The target is 7,8-dihydroneopterin aldolase from the Bacteroidota/Chlorobiota group.

Target sequence: MHGTVRLINAVFYGHHGVMEEENHLGGRYEVDVEADLDLADAVASDDLHDTINYEAIYDIVKAQVTEHEYALIERLAGLIVQEVAAAYPALDAVEVTVRKIGPPVGGLADRSEVTLRHEP

Starting minibinder sequence: GKLTREELMHIVNHLRFIVKDPDFDPGERLKKALEYYNKKYPGAKEYFKPDSSLEEVKEVIKKIIEQQ

Structure prediction before any mutation:
């Protein structure tokens, strides 16, 4: 019984980017994490240890967004992917979307974003 | 010097999300951003002063966007 567990729109303040104002001023980041796995054991057991703990995912994302400064949101997303996959080696896949809100461009744009997917 | 249109819109795109953020208080973020942009771009004071209020910034942004 394969399924998907998602943490949707986790919101943090971070200081990522290549521009000085991004590092100095920071901004709003929004993150989705999607994990595909076999959920048969969790369905049968009702045991948190048989599924992905969304609090653990939230803490991984929080640490990466708030405790580091990367130039590229691709690197931020990639490191979240890697940490989730390492924490849950039995996953079929993990997909991470990182959104930078109000990016410093010479016009109006709501966000820039990257989606990375890893299939172990 | 005078801001280019691109520099102005760069500032505007950032500030408009500070003033409307539903979760992070705009107070210190806006003050810090106004100080930063006025230091980096001397022409910014024509549109945004370091001590501009939240409502003043919102009104200026609205006018600038409407002229785009």
């Amino acid at each position: 019984m394969h399924g998907t567990v998602r943490l949707i729109n986790a919101v943090f303040y971070g200081h990522h980017g290549v521009m000085e104002e991004e590092n100095h001023l920071g901004g709003r980041y929004e993150v989705d994490v999607e994990a595909d796995l076999d959920l048969a054991d969790a369905v049968a057991s009702d045991d948190l240890h048989d599924t992905i703990n969304y609090e653990a995912i939230y803490d991984i994302v929080k640490a990466q967004v708030t405790e580091h400064e990367y130039a590229l949101i691709e690197r931020l997303a990639g490191l979240i992917v890697q940490e989730v996959a390492a924490a849950y080696p039995a996953l079929d896949a993990v997909e991470v979307t990182v959104r930078k809100i109000g990016p410093p461009v010479g016009g109006l744009a709501d966000r820039s974003e990257v989606t990375l997917r890893h299939e172990p | 010097g005078k801001l280019t249109r691109e520099e102005l819109m760069h500032i505007v795109n950032h500030l408009r999300f500070i003033v409307k953020d539903p979760d992070f208080d705009p107070g210190e973020r806006l003050k810090k951003a106004l100080e930063y942009y006025n230091k980096k771009y001397p022409g910014a004071k024509e549109y945004f002063k370091p001590d501009s209020s939240l409502e003043e910034v919102k009104e200026v942004i609205k006018k600038i966007i409407e002229q785009q």

All structures and effects described here are computed predictions, and none has been checked by experiment.

## Variant 1: H10F

H10F, in the binder's first helix, leaves predicted stability essentially unchanged. Histidine hydrogen-bonds to target E21 and rests on P104, whereas phenylalanine lies against target M19, E21, P104 and V105. Broader packing may compensate for the lost hydrogen bond. The starting design remains the running best.

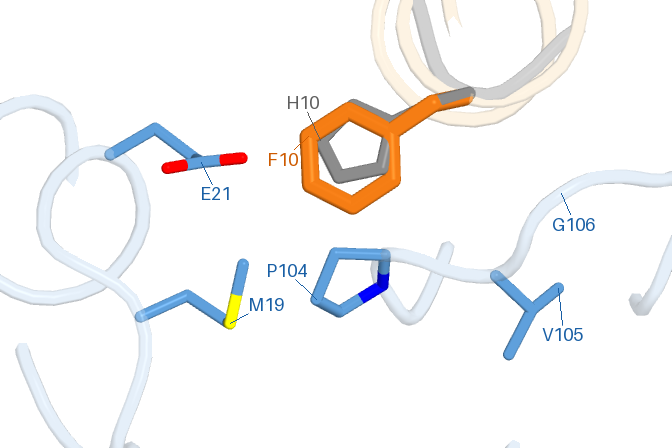
H10F beside target M19, E21, P104 and V105, with the old side chain gray, the new one orange and target residues blue. In every panel, a dashed line is a polar contact in that particular model; the description keeps to bonds found in a majority of the models.

## Variant 2: M9W, H10K, D21L

Combining M9W and H10K in helix 1 with the loop mutation D21L gives a large predicted loss. W9 extends from target L108 to G106 and G107, and K10 trades the hydrogen bond to target E21 for contact with V105. Leucine cannot keep the salt bridge from binder D21 to target R28, and binder D23 loses its bridge too. Leaving R28 unpaired is a plausible cause, although no mutation is isolated.

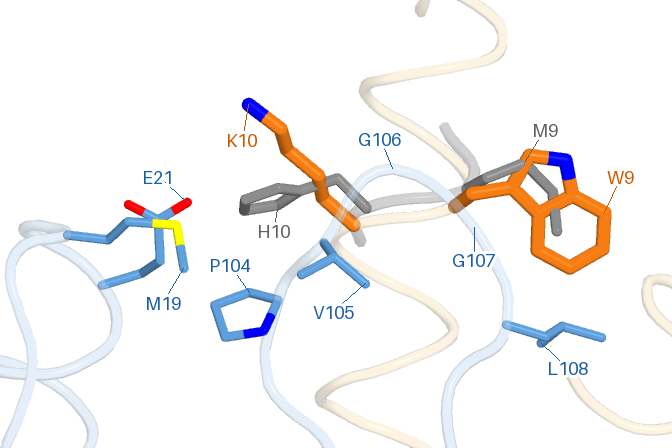
H10K and M9W with target E21, P104, V105, G106, G107 and L108.

## Variant 3: D21E

Lengthening the binder's loop aspartate with D21E is predicted to be neutral. Glutamate keeps the salt bridge to target R28, suggesting that either acidic side chain can serve here.

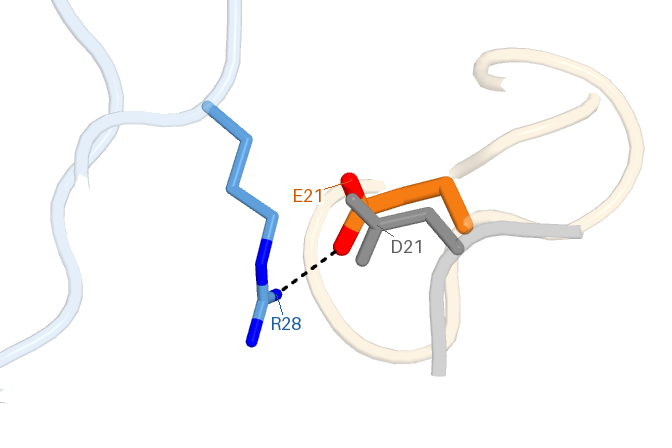
D21E next to target R28.

## Variant 4: F24S

F24S, in the same loop, is predicted to destabilize the complex. The phenyl ring covers V11, F12, Y13 and R28 on the target's strands, while serine makes no lasting contact. A small polar side chain probably leaves this patch exposed.

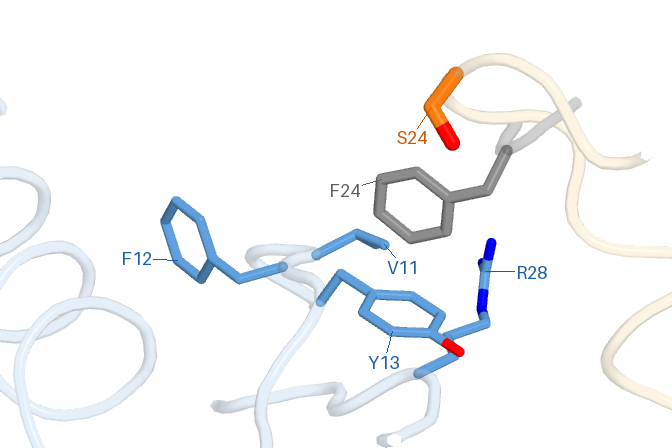
F24S facing target V11, F12, Y13 and R28.

## Variant 5: E6N, F24D, Y37F

A large predicted loss follows from E6N in helix 1, F24D in the loop and Y37F in helix 2. N6, like glutamate, only grazes target G106, and F37 keeps target L25 while adding contact with E21. D24 gives up the whole strand patch, and binder K40 loses its salt bridge to target E21. Given F24S, removal of the ring probably contributes.

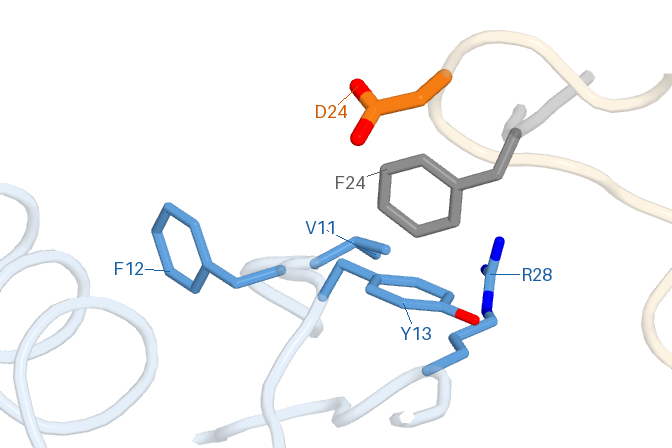
F24D with target V11, F12, Y13 and R28.

## Variant 6: M9A, F17R, F24Y

Together, M9A and F17R in helix 1 and F24Y in the loop are predicted to destabilize the complex greatly. A9 touches target G107 instead of L108, which also loses contact with binder R16 and I65. R17 leaves target G102 but forms a salt bridge with D110. Y24 bonds to the backbone of target Y13 while releasing V11 and R28. The new polar interactions apparently fail to repay the lost packing, though individual costs are unresolved.

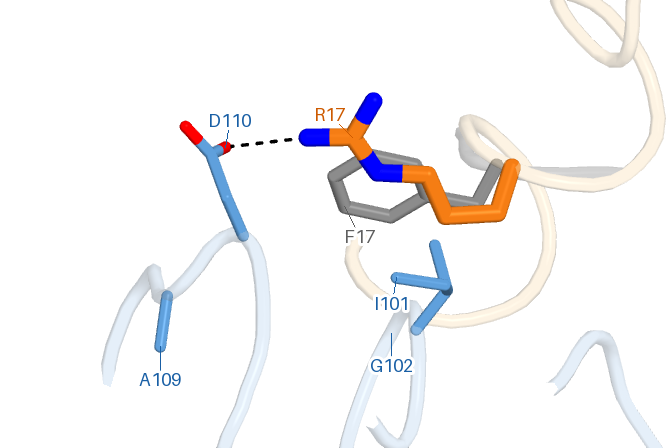
F17R near target I101, G102, A109 and D110.

## Variant 7: M9D, R29I, K40N

M9D in helix 1, with R29I and K40N in helix 2, produces no appreciable predicted change. Position 9 shifts from target L108 to G107, I29 touches target Y13 without arginine's hydrogen bond, and N40 loses the salt bridge to target E21. These interactions may be dispensable, or offset by new ones such as a hydrogen bond from binder Y37 to target E21.

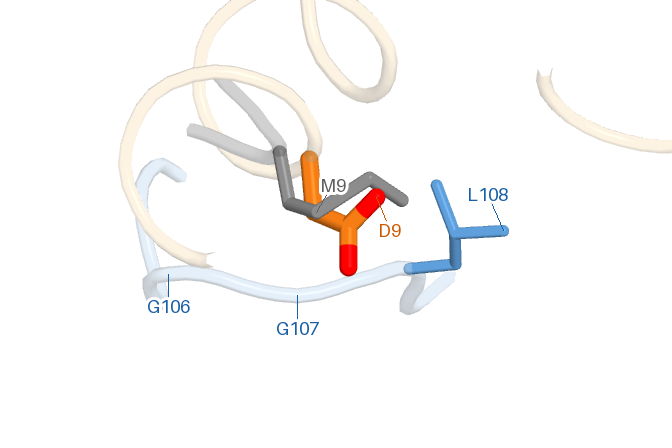
M9D alongside target G106, G107 and L108.

## Variant 8: E6Y

E6Y, early in helix 1, brings a predicted gain and becomes the running best. Glutamate scarcely reaches target G106, whereas tyrosine settles against it. Glycine leaves the backbone accessible to a flat ring, which may explain the benefit. Binder H10 also gains hydrogen bonds to the backbone of target P104 and V105, but these appear in variants 3 and 4 without any improvement.

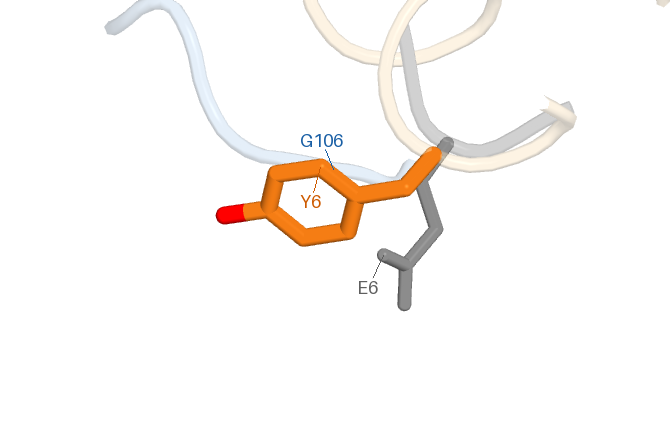
E6Y beside target G106.

## Variant 9: H14I, R16T, Y36K

Adding H14I and R16T in helix 1 and Y36K in helix 2 causes a large predicted loss. In the running best, H14 touches target L25 and P104, R16 engages target L108 and D110, and Y36 spans target E20, E21, H24 and L25. The variant cannot be placed reliably on the target, so there are no new contacts to explain the loss.

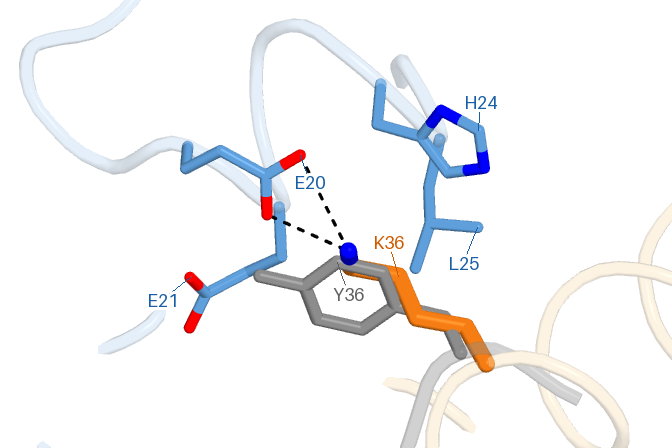
Y36K with target E20, E21, H24 and L25.

## Variant 10: H10T, N13Q, F17H

The helix 1 mutations H10T, N13Q and F17H are predicted to stabilize the complex, and all are carried forward. T10 sits on target P104 and V105 without histidine's hydrogen bonds, and Q13 preserves asparagine's bonds to the backbone of target P103 and A109. H17 gives up target I101 but bonds to the A109 backbone, as binder R16 now does. Better polar pairing with this target loop may underlie the gain, which belongs to the set as a whole.

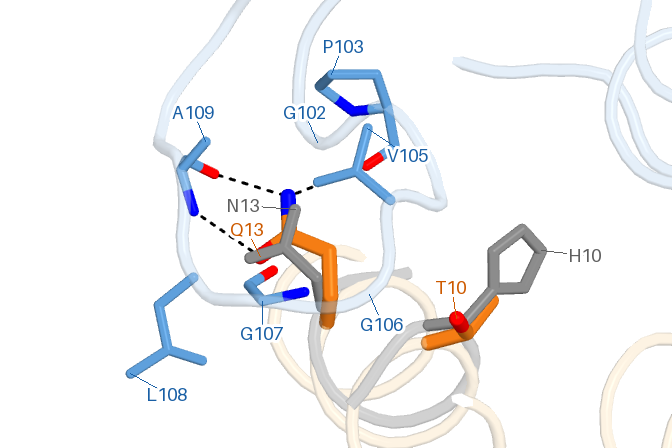
N13Q and H10T along the target loop, including P103, V105, L108 and A109.

## Variant 11: H14V

With H14V, also in helix 1, comes a predicted gain and a new running best. Valine keeps histidine's contact with target P104 but not L25, which binder A33 now touches. Binder T10 gains a hydrogen bond to the backbone of target V105, and binder Q13 reaches target G102. The smaller side chain may let its neighbours seat more closely.

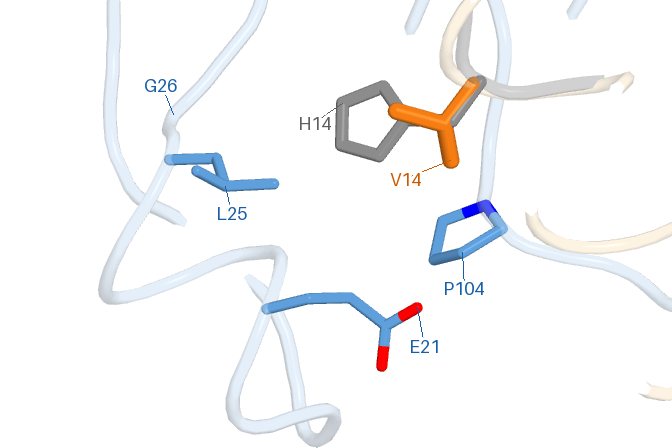
H14V among target E21, L25, G26 and P104.

## Variant 12: Y37E

In helix 2, Y37E is predicted to destabilize the complex severely. Tyrosine lies against target E21 and hydrogen-bonds to it, whereas glutamate puts a second negative charge beside it. Repulsion is the likely cause, and binder Y36 also loses its bond to the backbone of that residue.

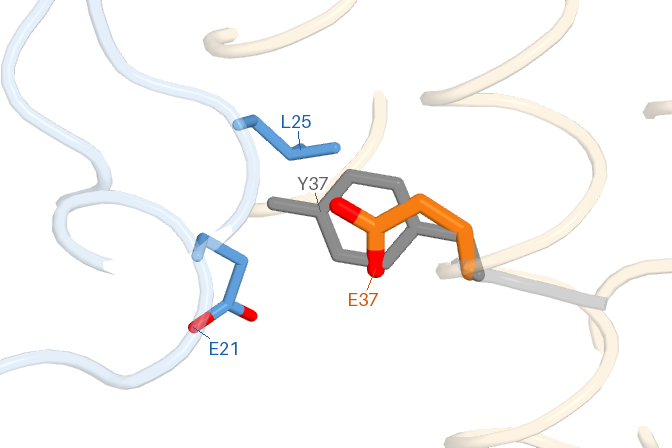
Y37E near target E21 and L25.

## Variant 13: R16Q

R16Q in helix 1 yields neither a predicted gain nor a loss. Arginine touches target L108, bonds to the A109 backbone and pairs with D110, while glutamine merely brushes L108. The arginine's interactions may be worth little once the cost of shedding water is paid.

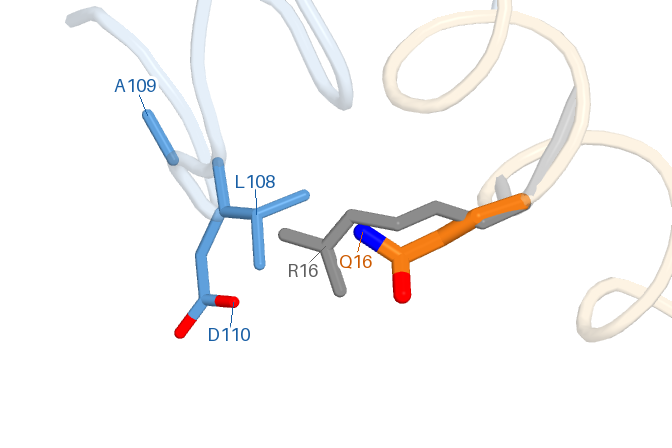
R16Q beside target L108, A109 and D110.

## Variant 14: R16Y

Predicted stability also holds level with R16Y, so the running best keeps arginine. Tyrosine retains none of the contacts with target L108, A109 and D110, and binder M9 loses L108 as well. Position 16 thus seems to contribute less than its contacts suggest.

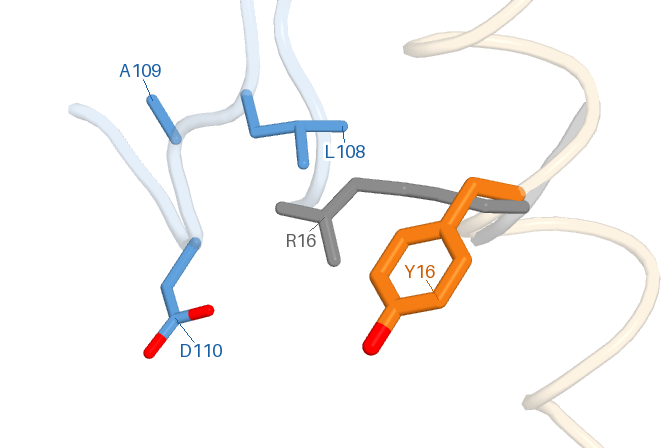
R16Y with target L108, A109 and D110.

## Variant 15: R29L, K32D, Y36V

Changing helix 2 by R29L, K32D and Y36V results in a predicted loss. L29 touches target Y13 and L25 but lacks the hydrogen bond to Y13, and position 32 stays marginal. V36 retains only target L25, giving up E20, E21 and H24. Since R29I is tolerated in variant 7, losing the tyrosine is the likeliest cause, although it is not tested alone.

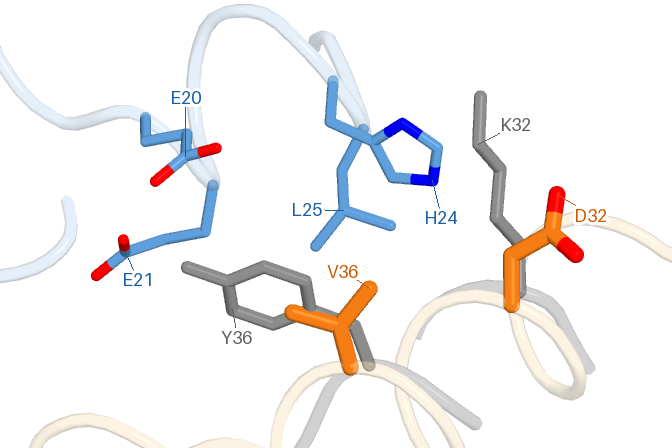
Y36V and K32D facing target E20, E21, H24 and L25.

## Variant 16: Y6F, F24S, Y37F

Y6F in helix 1, F24S in the loop and Y37F in helix 2 are jointly predicted to destabilize the complex. F6 still rests on target G106, S24 retains only Y13 of the target's strand patch, and F37 exchanges the hydrogen bond to target E21 for contact with L25. F24S is unfavorable alone in variant 4 and could account for the result, leaving the value of the two hydroxyls uncertain.

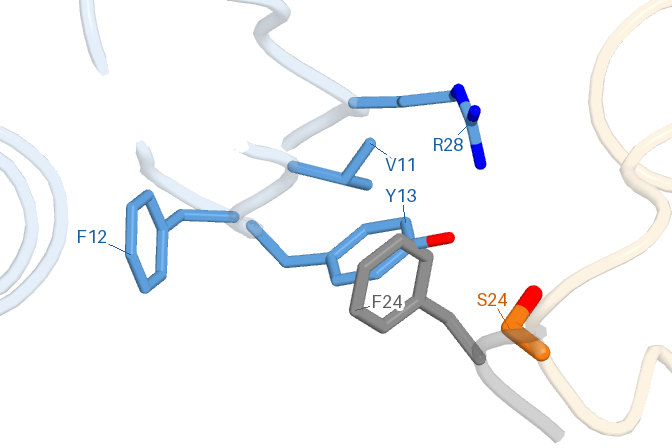
F24S opposite target V11, F12, Y13 and R28.

## What the predictions favor

The overall best is variant 11, which carries E6Y, H10T, N13Q, H14V and F17H and represents a large predicted gain over the start, with a confidently modelled interface.

Final sequence: GKLTRYELMTIVQVLRHIVKDPDFDPGERLKKALEYYNKKYPGAKEYFKPDSSLEEVKEVIKKIIEQQ

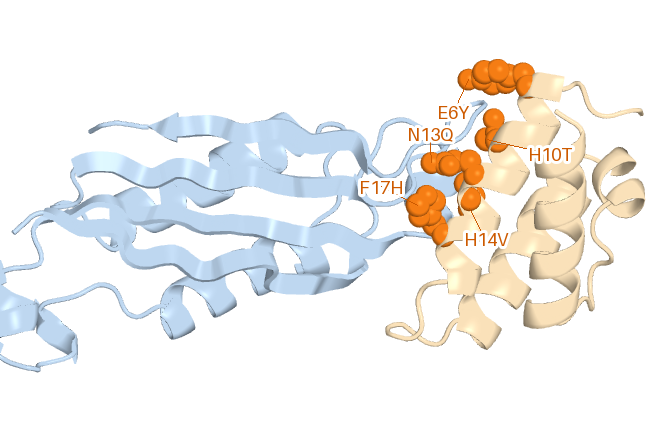
The final complex, with the target pale blue, the binder pale orange and side chains that differ from the start as orange spheres.

Along the target loop from G102 to D110, the predictions favor a tyrosine at binder position 6 against G106 and a compact valine at 14 against P104. They also favor T10, Q13 and H17 as a group, each hydrogen-bonding to the loop's backbone. Binder position 16 is permissive.

On the target's strands, they favor phenylalanine at binder position 24, probably supported by acidic residues at 21 and 23 that pair with target R28. Against the target helix, the preferred arrangement has tyrosines at binder positions 36 and 37, combining packing with hydrogen bonds around target E20 and E21. The clearest things to avoid are a small polar residue at 24 and a negative charge at 37. Combined mutations also caution against replacing Y36 or stripping target R28 of its acidic partners.